The target was a ribonuclease 3-like protein from the adzuki bean, Phaseolus angularis, or possibly one domain of it. The site lay mainly along a helix near the start of the chain and the loop that follows, and the binder was a nanobody.

Target sequence: MEASVIEVERILSYGFIDRKLLEEALTHSSSTGVSYERLEFVGDHIIGLAISKHLFLAYPQLDPGQLSDLLDANVSKEKLARVVIHRGLHRFICQSFSSMLRDEIEQFEKVVTLEKYLVGIHGGSVGGPKVLSDIVESVAAAVYFDLGFDLEKFWEVRIKVSL

Starting nanobody: QVQLVESGGGLVQAGGSLRLSCAASGFTNRVWRMEWYRQAPGKEREGVANVVDDGHGTRYADSVKGRFTISRDNAKNTVYLQMNSLKPEDTAVYYCNVAAWVGESYSPEYWGQGTQVTVSA

The two are predicted to dock like this:
Amino acid sequence: MEASVIEVERILSYGFIDRKLLEEALTHSSSTGVSYERLEFVGDHIIGLAISKHLFLAYPQLDPGQLSDLLDANVSKEKLARVVIHRGLHRFICQSFSSMLRDEIEQFEKVVTLEKYLVGIHGGSVGGPKVLSDIVESVAAAVYFDLGFDLEKFWEVRIKVSL
Amino acid sequence: QVQLVESGGGLVQAGGSLRLSCAASGFTNRVWRMEWYRQAPGKEREGVANVVDDGHGTRYADSVKGRFTISRDNAKNTVYLQMNSLKPEDTAVYYCNVAAWVGESYSPEYWGQGTQVTVSA
Repeated sequence: MEASVIEVERILSYGFIDRKLLEEALTHSSSTGVSYERLEFVGDHIIGLAISKHLFLAYPQLDPGQLSDLLDANVSKEKLARVVIHRGLHRFICQSFSSMLRDEIEQFEKVVTLEKYLVGIHGGSVGGPKVLSDIVESVAAAVYFDLGFDLEKFWEVRIKVSL
Repeated sequence: QVQLVESGGGLVQAGGSLRLSCAASGFTNRVWRMEWYRQAPGKEREGVANVVDDGHGTRYADSVKGRFTISRDNAKNTVYLQMNSLKPEDTAVYYCNVAAWVGESYSPEYWGQGTQVTVSA
């Protein structure tokens, strides 16, 4: 866990004051201890708010339906799962003996890698295991809490990671 | 061989100031993160402040924000903690912690032995 925390901090370019937040965010429900589920719940809303604020300010001419379409495109489970694979974040999830989930992640990683070589193929719509998008949300919440609920600073970290 | 040497601790009256330093030596790669932790008697060790890579990414615990300032001197591979407006609640052993890049996915972490800070009422 300690080694995983340090590597994730490096990926994020963010040093946690309370590392327990990140440990919780990386803990799958199959493992012992407090899992990421509560952080994931909050993280979904934090990511949505941060992006909604950006879209509102960047596109003052768009109506609410158009803003909602852009939001949905930016926070899709498929996109978040691919960010996880590209950043290698999935290697640091704490999970206990789920060979089926391990196989699903492995197969999805192969799909995402193949997409890199097949530019113009609509592989971005293929779904991956739920845990991959969930971990983005839980990590986002951990960062937000560690920042003391500072959305401006959260957006700066989010941009560096390209979530 | 990696060595971390903390200094600057001591006894100070409430409202006073101390400057901690931690000199890191024996690294062949750049130290990408330098941190200060503290542990008061009977309490868990807690993060106080950290600085990453370029020195622009500083973080502070809420309890010290506005009173403490972390900085690093990359030429000397040294991290500092300027502690102002000290309170008795700041009494603890302060530990230096650094992480280095060794490989593609390996950032070993090193700890100092700690330096005592005691703030009298």

Residues are numbered sequentially along each chain, not by an antibody scheme. All structures and outcomes here were predicted by a model and, though plausible, remain untested. Substitutions were made in the template, the best nanobody so far.

Round 1 tried Ser107→Phe in CDR3, where the serine hydrogen-bonded to the target's Glu7 and Arg10. By the model, the variant was far less likely to bind, and it had no reliable placement. Phenylalanine lacks the hydroxyl and was probably too bulky to sit against the helix.

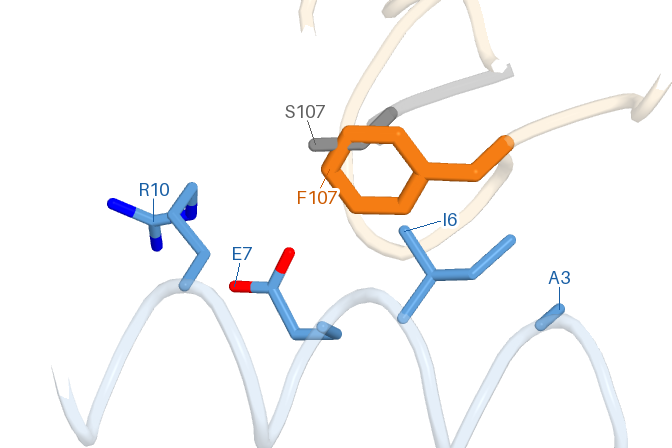
Ser107→Phe beside the target's Ile6, Glu7 and Arg10, with the old side chain gray, the new one orange and target residues blue. Throughout, dashed lines are the polar contacts of just the one model drawn; some don't hold up in repeat predictions, and the text doesn't count them.

Round 2 made Val48→Ile, at a framework residue that only grazed the target's Ile17. Binding became less likely in the model, which settled on no clear arrangement. So slight a contact does not explain the loss.

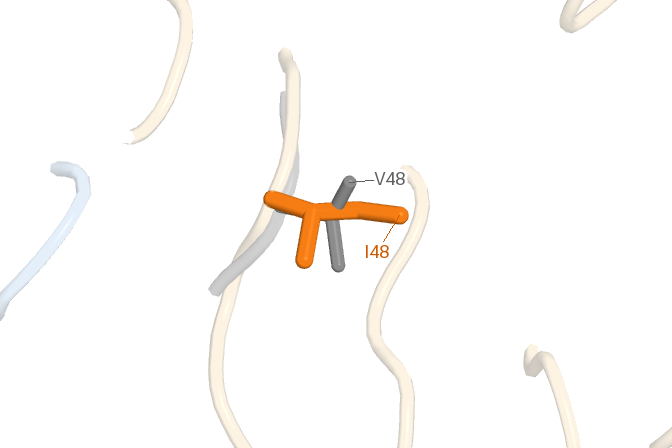
Val48→Ile, with no target residue near enough to be drawn.

In round 3, Trp101→Gln replaced a CDR3 ring that lay against the target's Arg10. The model judged this variant more likely to bind, and it became the template. Glutamine still rested on Arg10, suggesting that a smaller, polar side chain suited this charged neighbor.

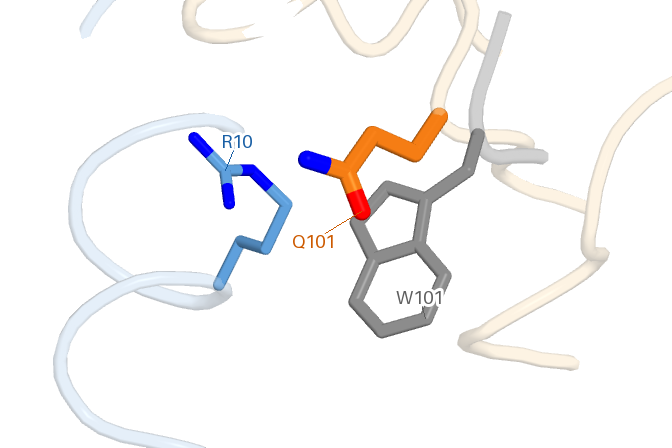
Trp101→Gln next to the target's Arg10.

Round 4 tested Glu109→Asp in CDR3. The glutamate touched the target's Ile6 and formed a salt bridge with Arg19, though it lay near the like-charged Glu2. The predicted likelihood of binding fell sharply, and no dependable complex emerged. Aspartate keeps the charge but is a methylene shorter, so reach may have mattered.

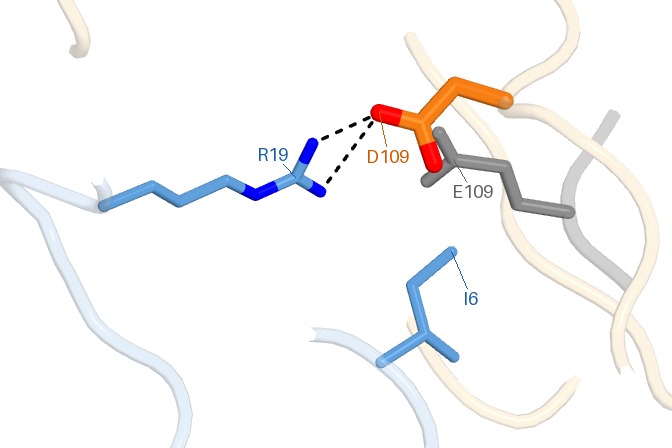
Glu109→Asp with the target's Ile6 and Arg19.

Round 5 introduced Asn50→Thr in CDR2, where asparagine lay against the target's Gly15 and hydrogen-bonded to its backbone. This nanobody was much less likely to bind, by the model, and its position was uncertain. Short, branched threonine probably could not reproduce the amide's bond.

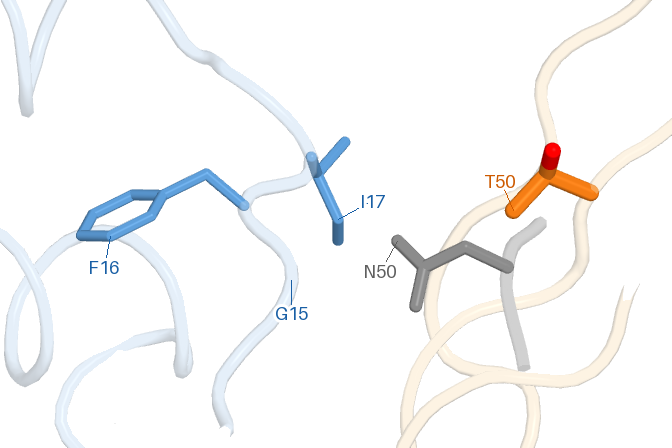
Asn50→Thr beside the target's Gly15, Phe16 and Ile17.

Round 6 combined Gly47→Leu in the framework with Asp53→Asn in CDR2. The old residues scarcely reached the target's Ile17 and Ser13, respectively. The pair was predicted to be more likely to bind, and both were carried forward. Leu47 packed against Ile17, Asn53 hydrogen-bonded to Ser13, and the binder's Asn50 gained a bond to the backbone of Phe16. A closer fit along the target's loop may have outweighed losses elsewhere, including the salt bridge from the binder's Glu44 to Lys20.

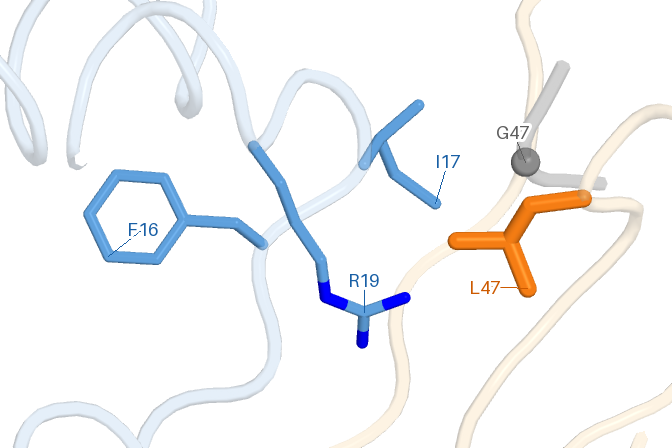
Gly47→Leu near the target's Phe16, Ile17 and Arg19.

Round 7 paired Val52→Ser with Asn53→Lys in CDR2. Both old residues met the target's Ser13, valine by packing and asparagine by a hydrogen bond. The model found binding far less likely and could not place the variant with confidence. Lost packing, the lost amide or the long charged lysine could each have been responsible.

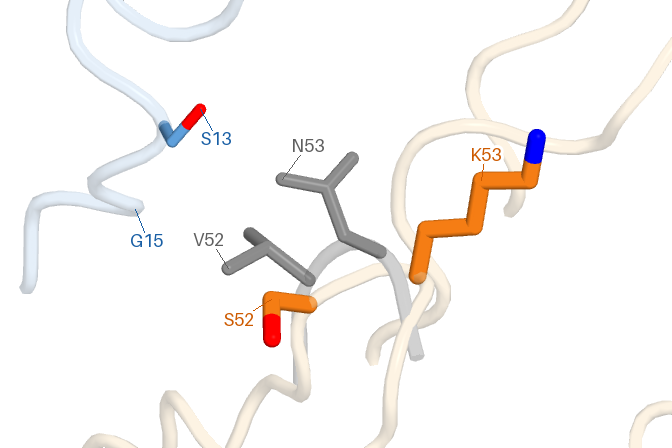
Val52→Ser and Asn53→Lys laid onto the template's pose, near the target's Ser13 and Gly15.

Round 8 made Arg30→Tyr in CDR1 and Ser105→Asp in CDR3. The arginine had brushed the target's Arg10, and the serine lay against Phe92. Together they made binding more likely in the model, giving a new template. Tyr30 had no lasting contact, while Asp105 stayed against Phe92 and formed a salt bridge with Arg91. That bridge was a plausible reason, but removing a positive charge near Arg10 may also have helped.

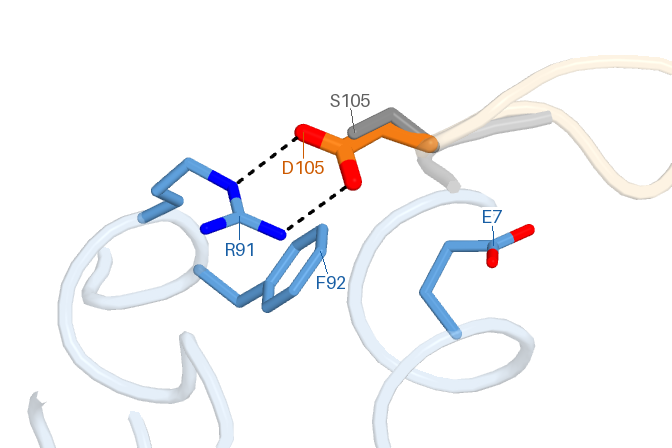
Ser105→Asp with the target's Glu7, Arg91 and Phe92.

In round 9, Glu104→Lys and Asp105→Arg reversed the charges of CDR3 residues that both formed salt bridges with the target's Arg91. The result was less likely to bind, by the model. Lys104 kept a backbone hydrogen bond to Arg10, but the bridges vanished and Arg105 lay against Arg91, where like charges presumably repelled.

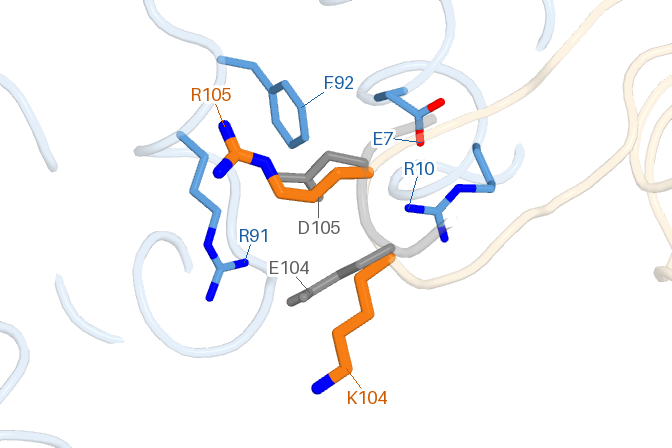
Glu104→Lys and Asp105→Arg among the target's Arg10, Arg91 and Phe92.

Round 10 tested Asp105→Asn with Ser107→Thr. The aspartate paired with the target's Arg91, and the serine hydrogen-bonded to Glu7. Predicted binding became much less likely. Thr107 kept the bonds to Glu7 and touched Ile6, while Asn105 retained only Phe92, and the binder's Glu104 also lost its bridge to Arg91. The missing charge pairing may have been costly, though threonine's extra methyl could share the blame.

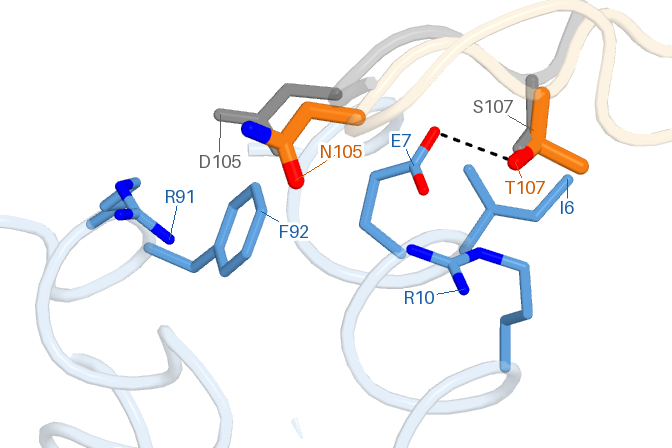
Asp105→Asn and Ser107→Thr near the target's Ile6, Glu7, Arg91 and Phe92.

Round 11 brought Asn53→Gln and Ser107→Lys, at residues hydrogen-bonded to the target's Ser13 and Glu7, respectively. The model rated the variant far less likely to bind and offered no trustworthy complex. Both side chains had grown longer, and either might have overshot its partner.

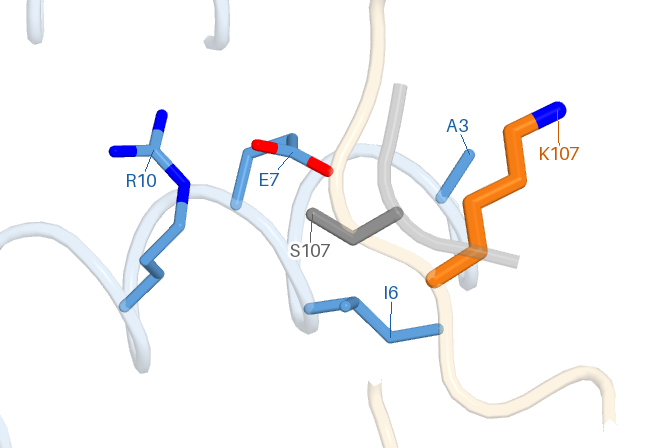
Ser107→Lys laid onto the template's pose, beside the target's Ile6, Glu7 and Arg10.

Round 12 removed those same hydrogen-bonding side chains through Asn53→Gly and Ser107→Gly. The modelled chance of binding dropped steeply, with no settled placement. Lost bonds or floppier loops could account for this, but the substitutions could not be judged separately.

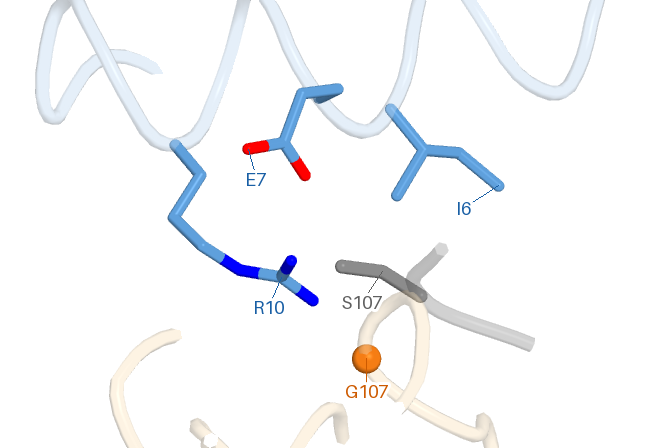
Ser107→Gly beside the target's Ile6, Glu7 and Arg10.

Round 13 tried Ser107→Arg alone, again replacing the hydroxyl bonded to the target's Glu7. By the model, this variant was far less likely to bind, and its orientation was unresolved. Although arginine could in principle pair with Glu7, it probably needed too much room and brought positive charge near Arg10.

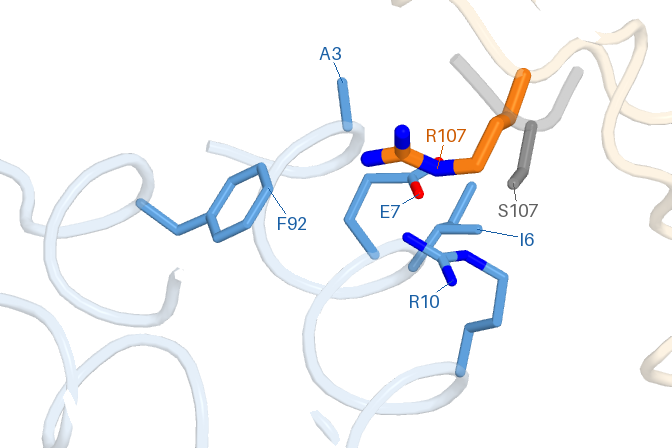
Ser107→Arg laid onto the template's pose, near the target's Ile6, Glu7, Arg10 and Phe92.

Round 14 made Leu47→Gly, removing the side chain that packed against the target's Ile17. The reversion was predicted to be less likely to bind. Glycine hardly reached Ile17, and although the binder's Glu44 regained Lys20, its Asn50 lost the bond to Phe16 and its Glu104 the bridge to Arg91. This single change showed that leucine contributed in its own right, probably by seating the framework against the loop.

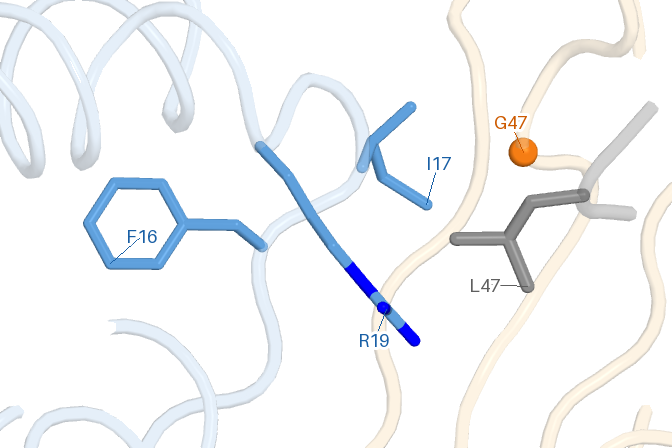
Leu47→Gly near the target's Phe16, Ile17 and Arg19.

Round 15 combined Leu47→Ser with Val52→Phe. Leucine rested on the target's Ile17, and valine in this template only skimmed Ser13, Tyr14 and Gly15. Binding was much less likely, according to the model. Ser47 still touched Ile17 and Phe52 pressed against the loop, but the binder's Asn50, Asn53 and Glu104 lost their links to Phe16, Ser13 and Arg91, respectively. The larger ring, the smaller serine or both may have shifted the fit.

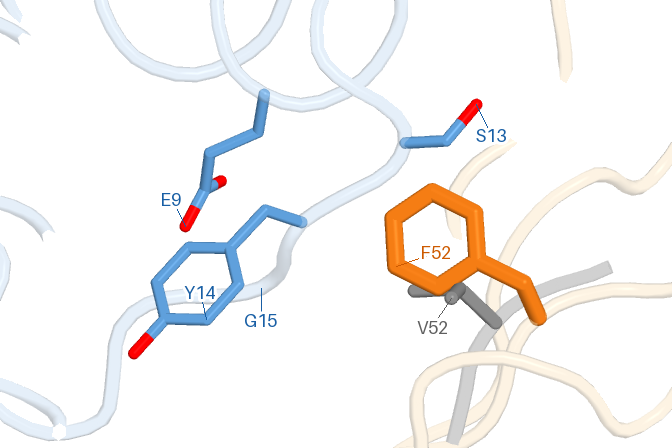
Val52→Phe beside the target's Ser13, Tyr14 and Gly15.

The best design was therefore the template from round 8, carrying Arg30→Tyr, Gly47→Leu, Asp53→Asn, Trp101→Gln and Ser105→Asp. The model placed it confidently and judged it far more likely to bind than the starting nanobody.

Final nanobody: QVQLVESGGGLVQAGGSLRLSCAASGFTNYVWRMEWYRQAPGKERELVANVVNDGHGTRYADSVKGRFTISRDNAKNTVYLQMNSLKPEDTAVYYCNVAAQVGEDYSPEYWGQGTQVTVSA

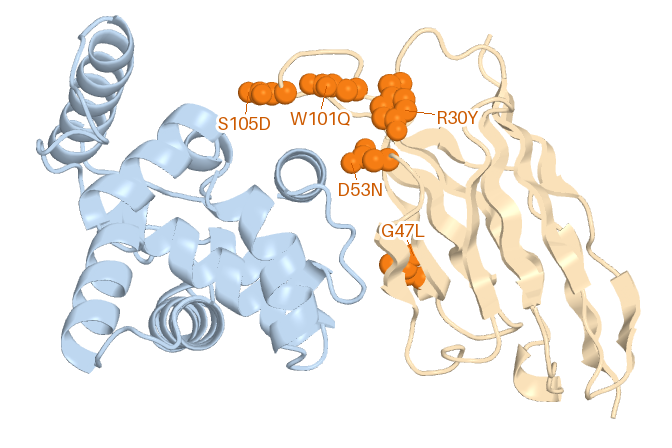
The final complex, with the target pale blue, the binder pale orange and side chains that differ from the start as orange spheres.

For this target, the predictions favored a binder with small, hydroxyl-bearing Ser107 against Glu7, glutamine over tryptophan at 101 beside Arg10, and full-length Glu109 by Ile6. Along the target's loop, they favored hydrophobic Leu47 on Ile17 and asparagines at 50 and 53, bonding to the backbone and to Ser13. Acidic residues at 104 and 105 suited the target's Arg91. The binder's Trp32 on the helix, Arg33 at Glu9, Glu35 and Tyr37 at Arg19, and Arg59 at Tyr14 and Asp146 also carried the interface, but were never varied. The predictions argued against bulk at 107, positive charge facing Arg91 and an empty position 47, and even the conservative substitutions tried at 48, 50 and 109 made modelled binding less likely.